Shaping a helical minibinder against Skp

A phenylalanine, the only one in the target chain, sits midway along a helical site lined with glutamines, tyrosines and leucines. The target is the outer membrane chaperone Skp from Bacteroidota, and the binder has 77 residues. Every structure here is a model, and every effect is computed from a predicted interface rather than measured.

Target sequence: MKKILTVVVVVMGLVMAGNSTKAQSKIGYISLSELIPAMPEYKKADTALNDYQNALGQNFEDMKKEYYEQDSLLNSKDTAKYTKAQLELKRKNMGEMLIKLQSWQQQAQQLYQQKQQDLIAPIQKKAVETVQAVAKENGYAYVLTKEALLASPPADDLLPLVKKKLGLK

Starting binder: MSSDDRRLFERLQSRFLSVAQSDDEDAAAAFRQFLERLLDSDDPGGFMFSRFLKFMQFQIDYFEFILDVRDRRRRRR

Backbone model:
């Protein structure tokens, strides 16, 4: 009786010990598109980018205004006070001004893109580093973008934990 | 960053190219009004989309300037 009971208990113990003790890899997810705009550094960068974009726009408006003023002058009745050579040079300078205006859009795009990269890249880096820290602290082996998932458990959304670590609402 | 946002970016860019190729001042003005309505909404989308819309305003401002220069030169021939 006792020897049979001992064998049964040992066999039951071996069956239970045959279960995998290896921890399963946890997969979390987050939307950086939702996280980054909530960061205070983003609000400062967005304001700076908006001011920069407005400055580029104002520079274009000032260049257009100068072009229109010279165009109006050269097609007015009051050109009699200028020599023929002065008028030729003014028309040539207007041609050069128009070339500058025609190239402005590509130059403004390049300047804006560089400014955006300079201001946004460090925020993206901080966001990713914070997500990695939260993942490590909470036992997540992998973190995916929310946008890559067709179905996802709400409990594995890291956004609330990452917001908490950043001191956000 | 979503596929829907990317498709909207591509549609707006394609619509701008169509307007630019048409040399049609009325088409340019209609596109400008459309951009203004999108920007005047309280939530025009994510941060990338609002910056893209403002970039499109720069492009339409440039195109309208070019059309006006061409019109002035035609009137003086």
């Amino acid at each position: 009786m006792k020897k049979i009971l001992t064998v049964v208990v040992v066999v039951m113990g071996l069956v239970m010990a045959g279960n995998s003790t290896k921890a399963q890899s946890k997969i979390g997810y987050i939307s950086l598109s939702e996280l980054i705009p909530a960061m205070p550094e983003y609000k400062k960068a967005d304001t700076a980018l908006n001011d920069y974009q407005n400055a580029l726009g104002q520079n274009f408006e000032d260049m257009k205004k100068e072009y229109y003023e010279q165009d109006s002058l050269l097609n007015s009745k009051d050109t009699a006070k200028y020599t023929k050579a002065q008028l030729e040079l003014k028309r040539k300078n207007m041609g050069e001004m128009l070339i500058k205006l025609q190239s402005w859009q590509q130059q403004a795009q390049q300047l804006y893109q560089q400014k955006q990269q300079d201001l946004i890249a460090p925020i993206q880096k901080k966001a990713v580093e914070t997500v990695q820290a939260v993942a490590k602290e909470n036992g997540y082996a992998y973190v995916l973008t929310k946008e890559a998932l067709l179905a996802s458990p709400p409990a594995d959304d890291l956004l609330p934990l990452v917001k908490k670590k950043l001191g956000l609402k | 960053m979503s596929s829907d946002d990317r498709r909207l970016f591509e549609r707006l860019q394609s619509r701008f190219l169509s307007v630019a190729q048409s040399d049609d001042e009325d088409a340019a003005a209609a596109f400008r009004q459309f951009l203004e309505r999108l920007l005047d909404s309280d939530d025009p989308g994510g941060f990338m989309f609002s910056r893209f819309l403002k970039f499109m305003q720069f492009q339409i401002d440039y195109f309208e300037f070019i059309l006006d220069v061409r019109d002035r030169r035609r009137r003086r021939r």

The binder initially lays helix 3 along the site. Its Phe47, in the preceding loop, rests on target Tyr42, and its Arg51 pairs with target Asp46. Binder Phe55, Phe58, Tyr62 and Phe65 cover the middle, with Tyr62 against that lone phenylalanine, Phe60, while binder Arg72 and Arg76 reach target Asp71. Each candidate is made from the working design, the best so far, and compared with it.

With p.Arg73Tyr, the predicted association with Skp deteriorates. Arg73, late in helix 3, only grazes target Leu98, and the tyrosine variant cannot be placed with confidence. So marginal a contact does little to explain the loss, and the arginine stays.

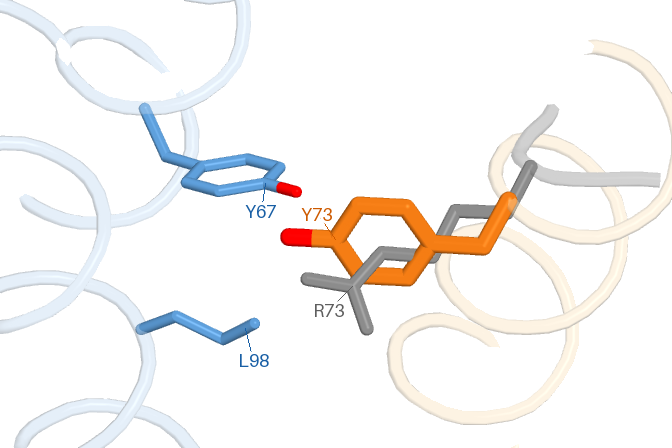
The p.Arg73Tyr edit near target Tyr67 and Leu98, with the old side chain gray, the new one orange and target residues blue. Throughout, dashed lines are the polar contacts of just the one model drawn; the description keeps to bonds found in a majority of the models.

Relative to the working design, p.Phe47Tyr with p.Gln59Glu is predicted to bind far worse. Phe47 lies against target Tyr42 and Gln59 against target Gln105, but the variant has no reliable pose. Either the added hydroxyl or the new charge could be costly to bury, and I can't separate them.

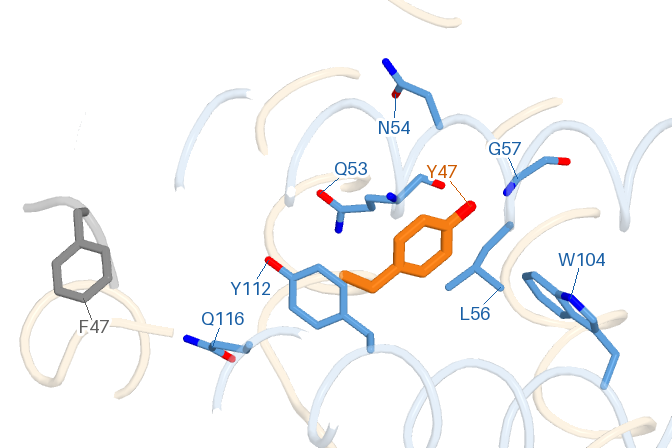
The p.Phe47Tyr variant laid onto the earlier pose, with target Gln53, Gly57, Trp104 and Tyr112 among the residues drawn.

I'd call p.Phe58Tyr with p.Val69Phe a large loss in predicted binding. In helix 3, Phe58 sits against target Gly57 and Trp104, and Val69 against target Tyr67 and Leu98. Both replacements are bigger, so crowding is plausible, though the model is too uncertain to show it.

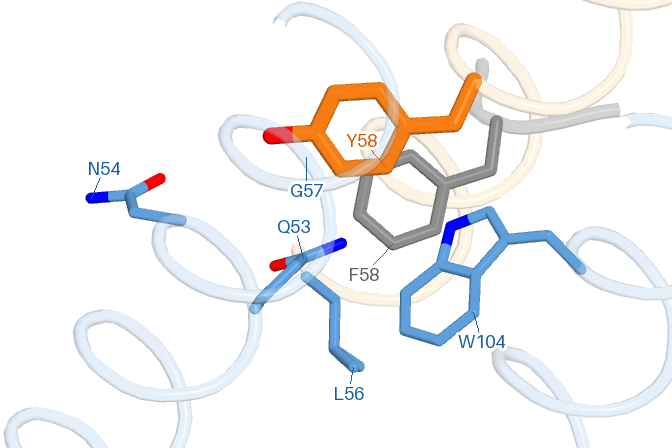
The p.Phe58Tyr edit beside target Gln53, Leu56, Gly57 and Trp104.

Here's what p.Gln59Lys does: it leaves predicted affinity about unchanged. Lysine leans on target Gln105 just as glutamine does, although binder Val69 loses touch with target Leu98. In this pose a long side chain seems to suffice, and with nothing gained the glutamine stays.

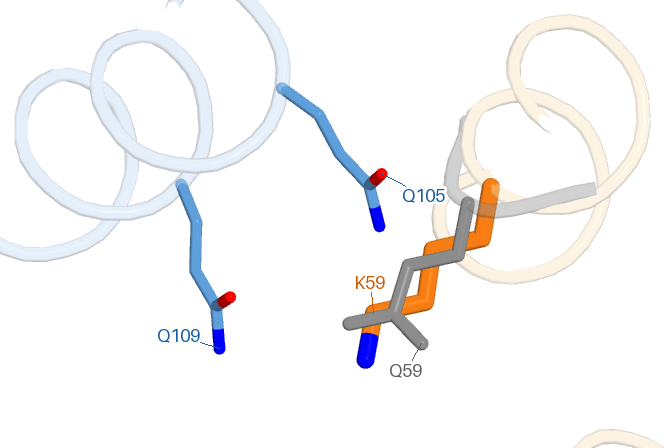
The p.Gln59Lys edit beside target Gln105 and Gln109.

The candidate with p.Asp4Glu and p.Tyr62Ser is predicted to bind better, and becomes the working design. Position 4, in helix 1, has no lasting contact in either form. Tyr62 touches target Phe60, Gln102 and Gln105 and hydrogen bonds to the Gln102 backbone, whereas serine keeps only Phe60 and Gln105.

The pose shifts as well. Binder Phe47 gains target Leu32 and Ile36, and binder Gln13 bonds to target Gln113. Binder Lys54 lets go of target Asn50 and Gln53, and binder Asp61 moves away from the like-charged target Glu61. I suspect that removing the ring lets the helix reseat, but neither edit is tested alone.

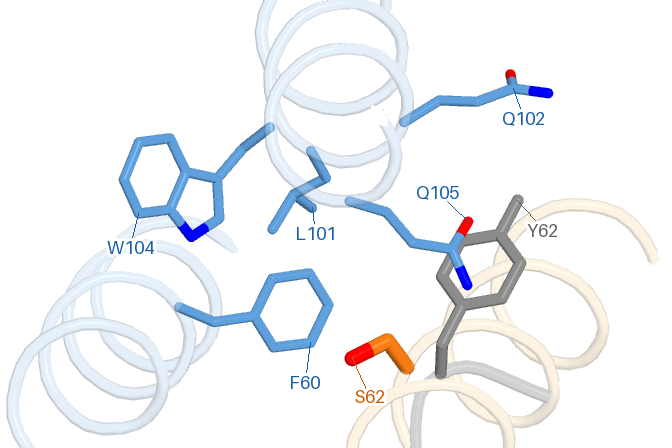
The p.Tyr62Ser edit among target Phe60, Leu101, Gln102, Trp104 and Gln105.

With p.Arg72His, modelled binding weakens. Arg72 forms a salt bridge with target Asp71, while histidine, shorter and mostly uncharged, finds no steady partner. Far away, binder Phe47 also slips off target Leu32. Reach and charge both seem useful here, so arginine remains.

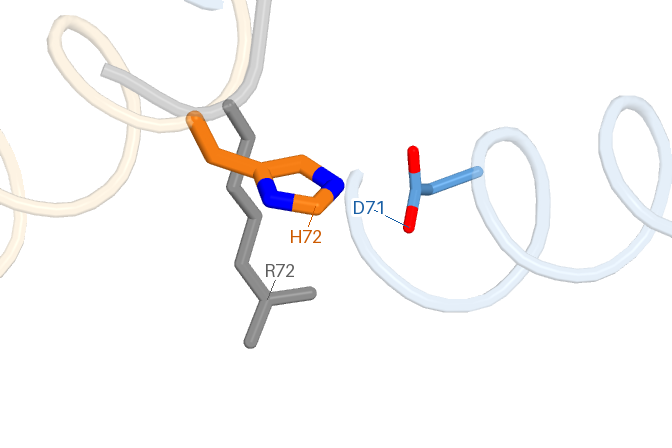
The p.Arg72His edit opposite target Asp71.

Relative to the working design, p.Ile66Leu is predicted to bind worse. Ile66, in helix 3, fits against target Leu98, Leu101 and Gln102, and leucine retains only the glutamine. The side chains are equal in size, so I infer that isoleucine's branching is what brings it against the target's leucines.

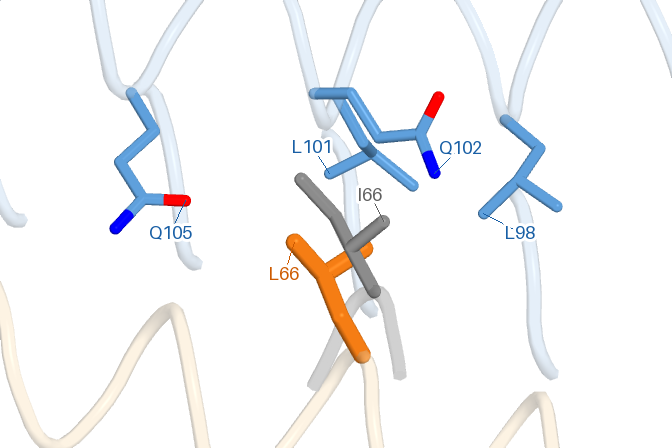
The p.Ile66Leu edit among target Leu98, Leu101, Gln102 and Gln105.

I'd call p.Phe16Tyr with p.Phe58Leu a step down in predicted binding. In helix 1, Phe16 only brushes target Gln105 and Gln109, and tyrosine adds a hydrogen bond to Gln105. Leu58 keeps target Gly57 but trades Phe60 for Leu56 and Trp104. Binder Ser62 also gains a bond to Gln105, yet binder Gln59 loses its backbone bond to that residue and binder Gln13 releases target Gln113. The new bonds apparently fail to pay for those displaced, whichever edit is responsible.

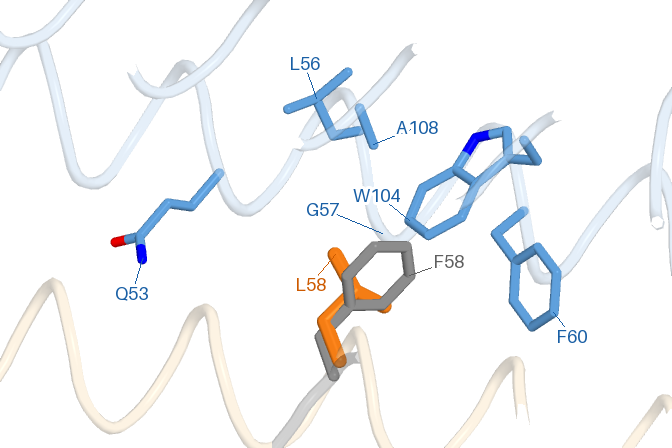
The p.Phe58Leu edit with target Leu56, Gly57, Phe60 and Trp104 among its neighbours.

Here's what p.Arg76Thr does: it keeps computed affinity roughly level. The salt bridge to target Asp71 disappears, while binder Phe16 settles on target Gln105. A bridge at the helix tip is probably exposed and worth little, especially with binder Arg72 serving the same aspartate. The edit is not carried forward.

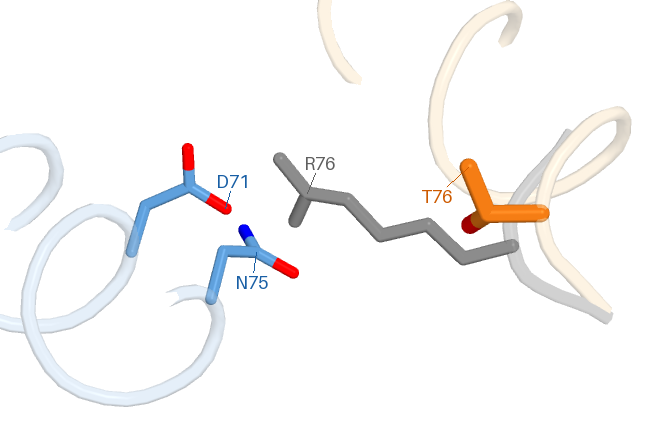
The p.Arg76Thr edit near target Asp71 and Asn75.

The p.Phe58Gln candidate is predicted to bind better, and takes over as the working design. The ring lies on target Gly57 and Phe60, whereas glutamine turns to target Gln53, resting against it and hydrogen bonding to both its side chain and its backbone. Binder Lys54 adds a backbone bond to Gln53 and binder Phe16 meets target Gln105, although binder Phe52 loses its backbone bond to target Tyr112. An amide can both donate and accept hydrogen bonds, which likely suits this polar spot better than a ring.

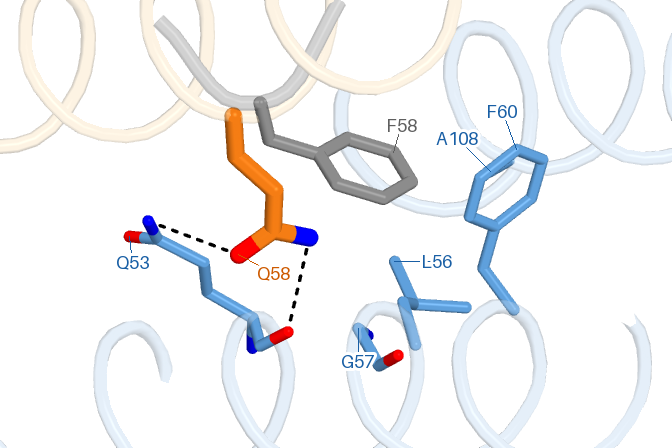
The p.Phe58Gln edit beside target Gln53, Leu56, Gly57 and Phe60.

With p.Ser2Thr and p.Gln59Lys, the predicted association deteriorates sharply. Position 2, at the binder's N-terminus, stays clear of Skp. Gln59, however, now has backbone hydrogen bonds with target Gln105 and a bond to target Gln109, and lysine merely lies against Gln105. The pose moves, and binder Gln13 and Phe16 lose their contacts. Lysine was probably tolerable earlier because that network had not formed, though the threonine may contribute too.

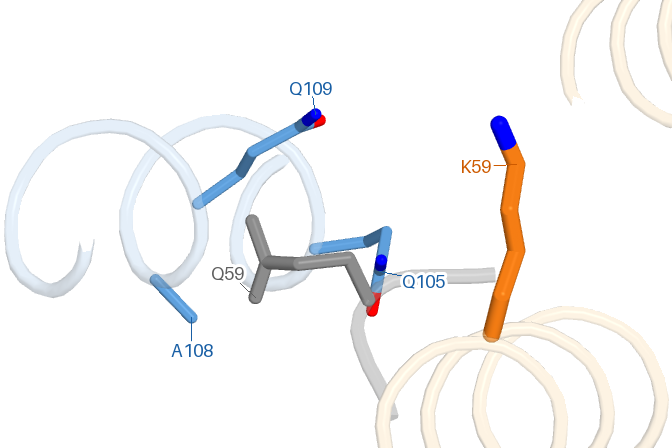
The p.Gln59Lys edit near target Gln105, Ala108 and Gln109.

Relative to the working design, p.Leu12Val with p.Phe34Leu is expected to bind better, and both are carried forward. These positions, in helices 1 and 2, have no persistent contact with Skp before or after, and binder Gln13 even stops leaning on target Gln109. The contacts don't explain the gain, though smaller side chains might alter how the binder's own helices fit together.

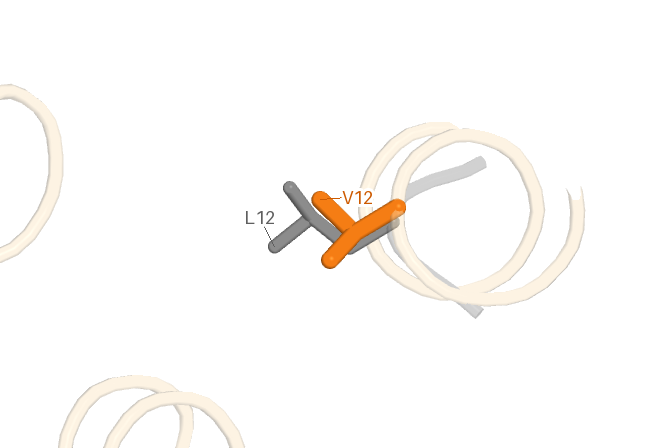
The p.Leu12Val edit, with no target residue close enough to draw.

I'd call p.Met56Glu with p.Ile66Met a heavy loss in modelled binding. Met56, in helix 3, rests on target Gln109, and Ile66 now meets target Phe60, Leu101, Gln102 and Gln105. The variant yields no trustworthy pose. A charge replacing a greasy contact could hurt, as could a flexible chain replacing a branched one.

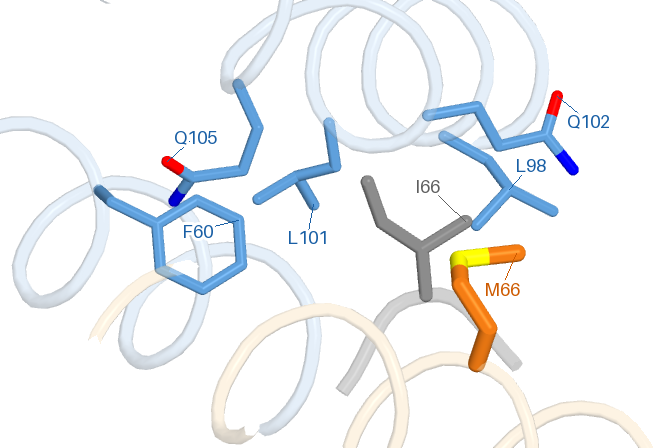
The p.Ile66Met edit with target Phe60, Leu98, Leu101, Gln102 and Gln105.

Here's what p.Asp40Ala does: it makes no real difference to predicted affinity. Neither side chain holds a contact with Skp from this spot in helix 2, so the charge seems unimportant to the interface. The working design keeps its aspartate.

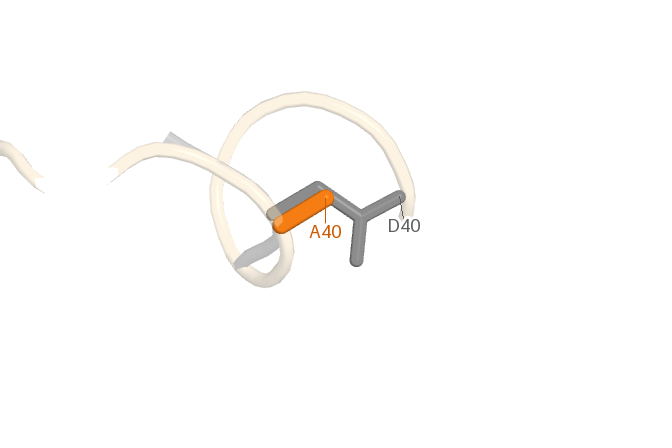
The p.Asp40Ala edit, with no target residue within drawing range.

The candidate with p.Phe47Pro and p.Ile66Met is expected to bind far worse. Phe47 by now nestles among target Leu32, Ser33, Ile36, Tyr42 and Ile120, and proline reaches only Tyr42. Met66 keeps target Leu101 and Gln102 but gives up Phe60 and Gln105, and binder Gln58 loses a bond to target Gln53. Proline looks too small for the hydrophobic cluster, but with both positions losing contacts I can't apportion the blame.

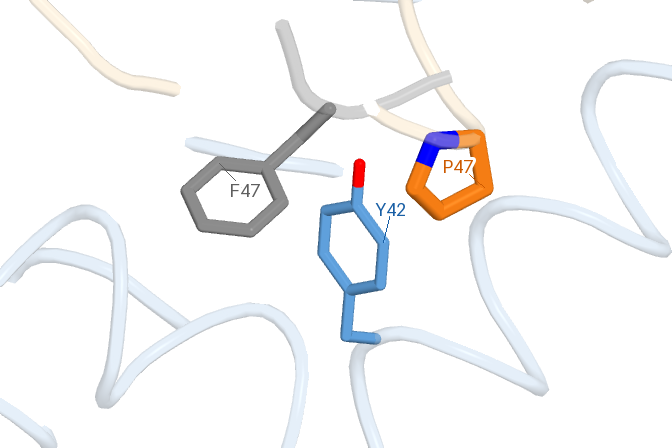
The p.Phe47Pro edit beside target Tyr42, with the old binder laid onto the new pose.

With p.Phe55Gly and p.Gln59Lys, predicted binding declines. Phe55 spans target Gln53, Gln109 and Tyr112, while glycine scarcely reaches Gln53 and is also a poor helix former. Lys59 again exchanges hydrogen bonds for simple contact with target Gln105. The binder shifts, pulling its Phe47 off target Leu32 and Ser33. Either edit could be loosening the middle of the helix.

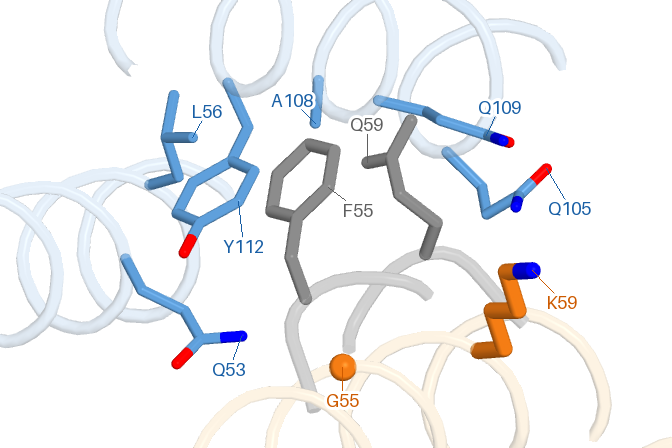
The p.Phe55Gly and p.Gln59Lys edits near target Gln53, Gln105, Gln109 and Tyr112.

Relative to the working design, p.Gln59Lys with p.Ile66Met is predicted to bind worse. Lysine loses the glutamine's bonds and only skims target Gln105. Methionine keeps target Gln102 and finds Leu98, but leaves Phe60, Leu101 and Gln105. The pose moves, and binder Arg51 gains hydrogen bonds that seem not to offset these losses or the loosening of binder Gln13 and Phe47.

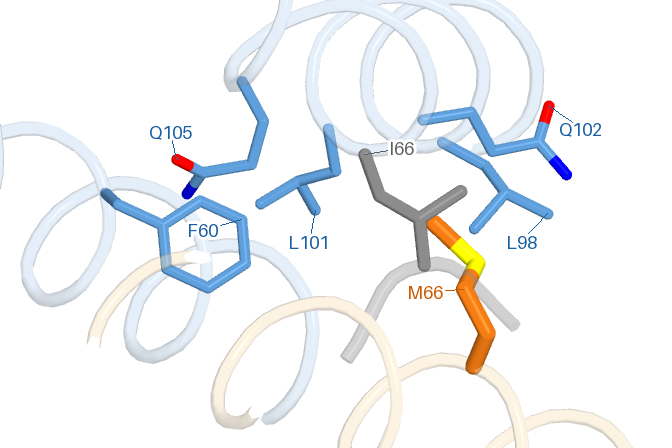
The p.Ile66Met edit beside target Phe60, Leu98, Leu101 and Gln102.

I'd call p.Met48Ile with p.Gln58Ala a large setback for predicted binding. In the loop, Met48 lies along target Tyr42, Ala45, Asp46 and Leu49. Isoleucine preserves the backbone bond to Tyr42 but trades Ala45 and Leu49 for Gln116 and Ile120, while binder Phe47 loses target Leu32 and Ile120. Ala58 cannot hold target Gln53 at all. That agrees with glutamine's earlier benefit, though the disturbed loop may cost as much.

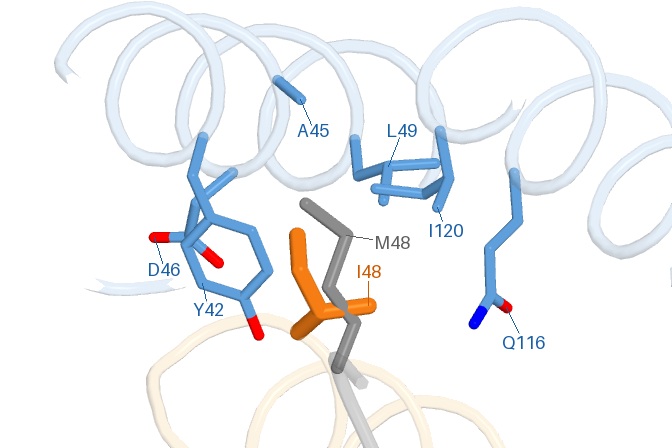
The p.Met48Ile edit among target Tyr42, Ala45, Asp46, Leu49, Gln116 and Ile120.

The best design overall carries p.Asp4Glu, p.Leu12Val, p.Phe34Leu, p.Phe58Gln and p.Tyr62Ser. It is predicted to bind far better than the starting binder, with a confidently modelled interface.

Final binder: MSSEDRRLFERVQSRFLSVAQSDDEDAAAAFRQLLERLLDSDDPGGFMFSRFLKFMQQQIDSFEFILDVRDRRRRRR

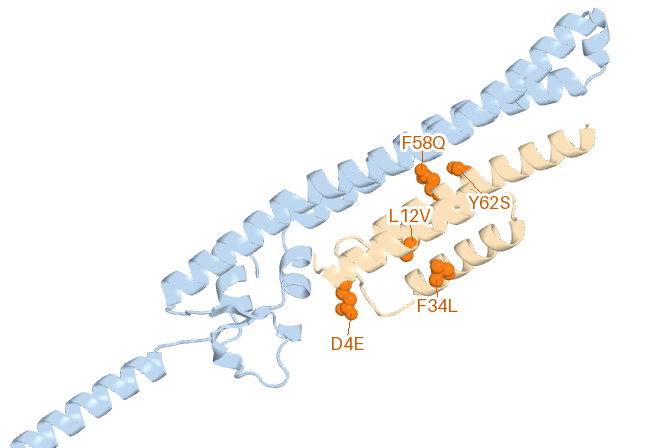
The final complex, with Skp pale blue, the binder pale orange and side chains that differ from the start as orange spheres.

The predictions favor a binder that is hydrophobic on either side of a largely polar middle. In the loop, that means Phe47 against target Leu32, Ile36, Tyr42 and Ile120, with Met48 alongside. Further along, it means a branched Ile66 against target Phe60 and Leu101, with Phe65 and Val69 meeting target Tyr67. Between them, the models favor amides at binder positions 58 and 59, bonding to target Gln53, Gln105 and Gln109, beside the ring of Phe55 and a small Ser62. Binder Gln13 adds a bond to target Gln113, Arg51 pairs with target Asp46, and Arg72 with target Asp71, while Arg76 appears dispensable.

The clearest edits to avoid are leucine at binder position 66, histidine at 72 and tyrosine at 73. With less certainty, because the evidence comes from paired edits, the predictions also disfavor replacing Phe47, Met48 or Phe55, methionine at 66, and lysine at 59 once the glutamine's hydrogen bonds are in place.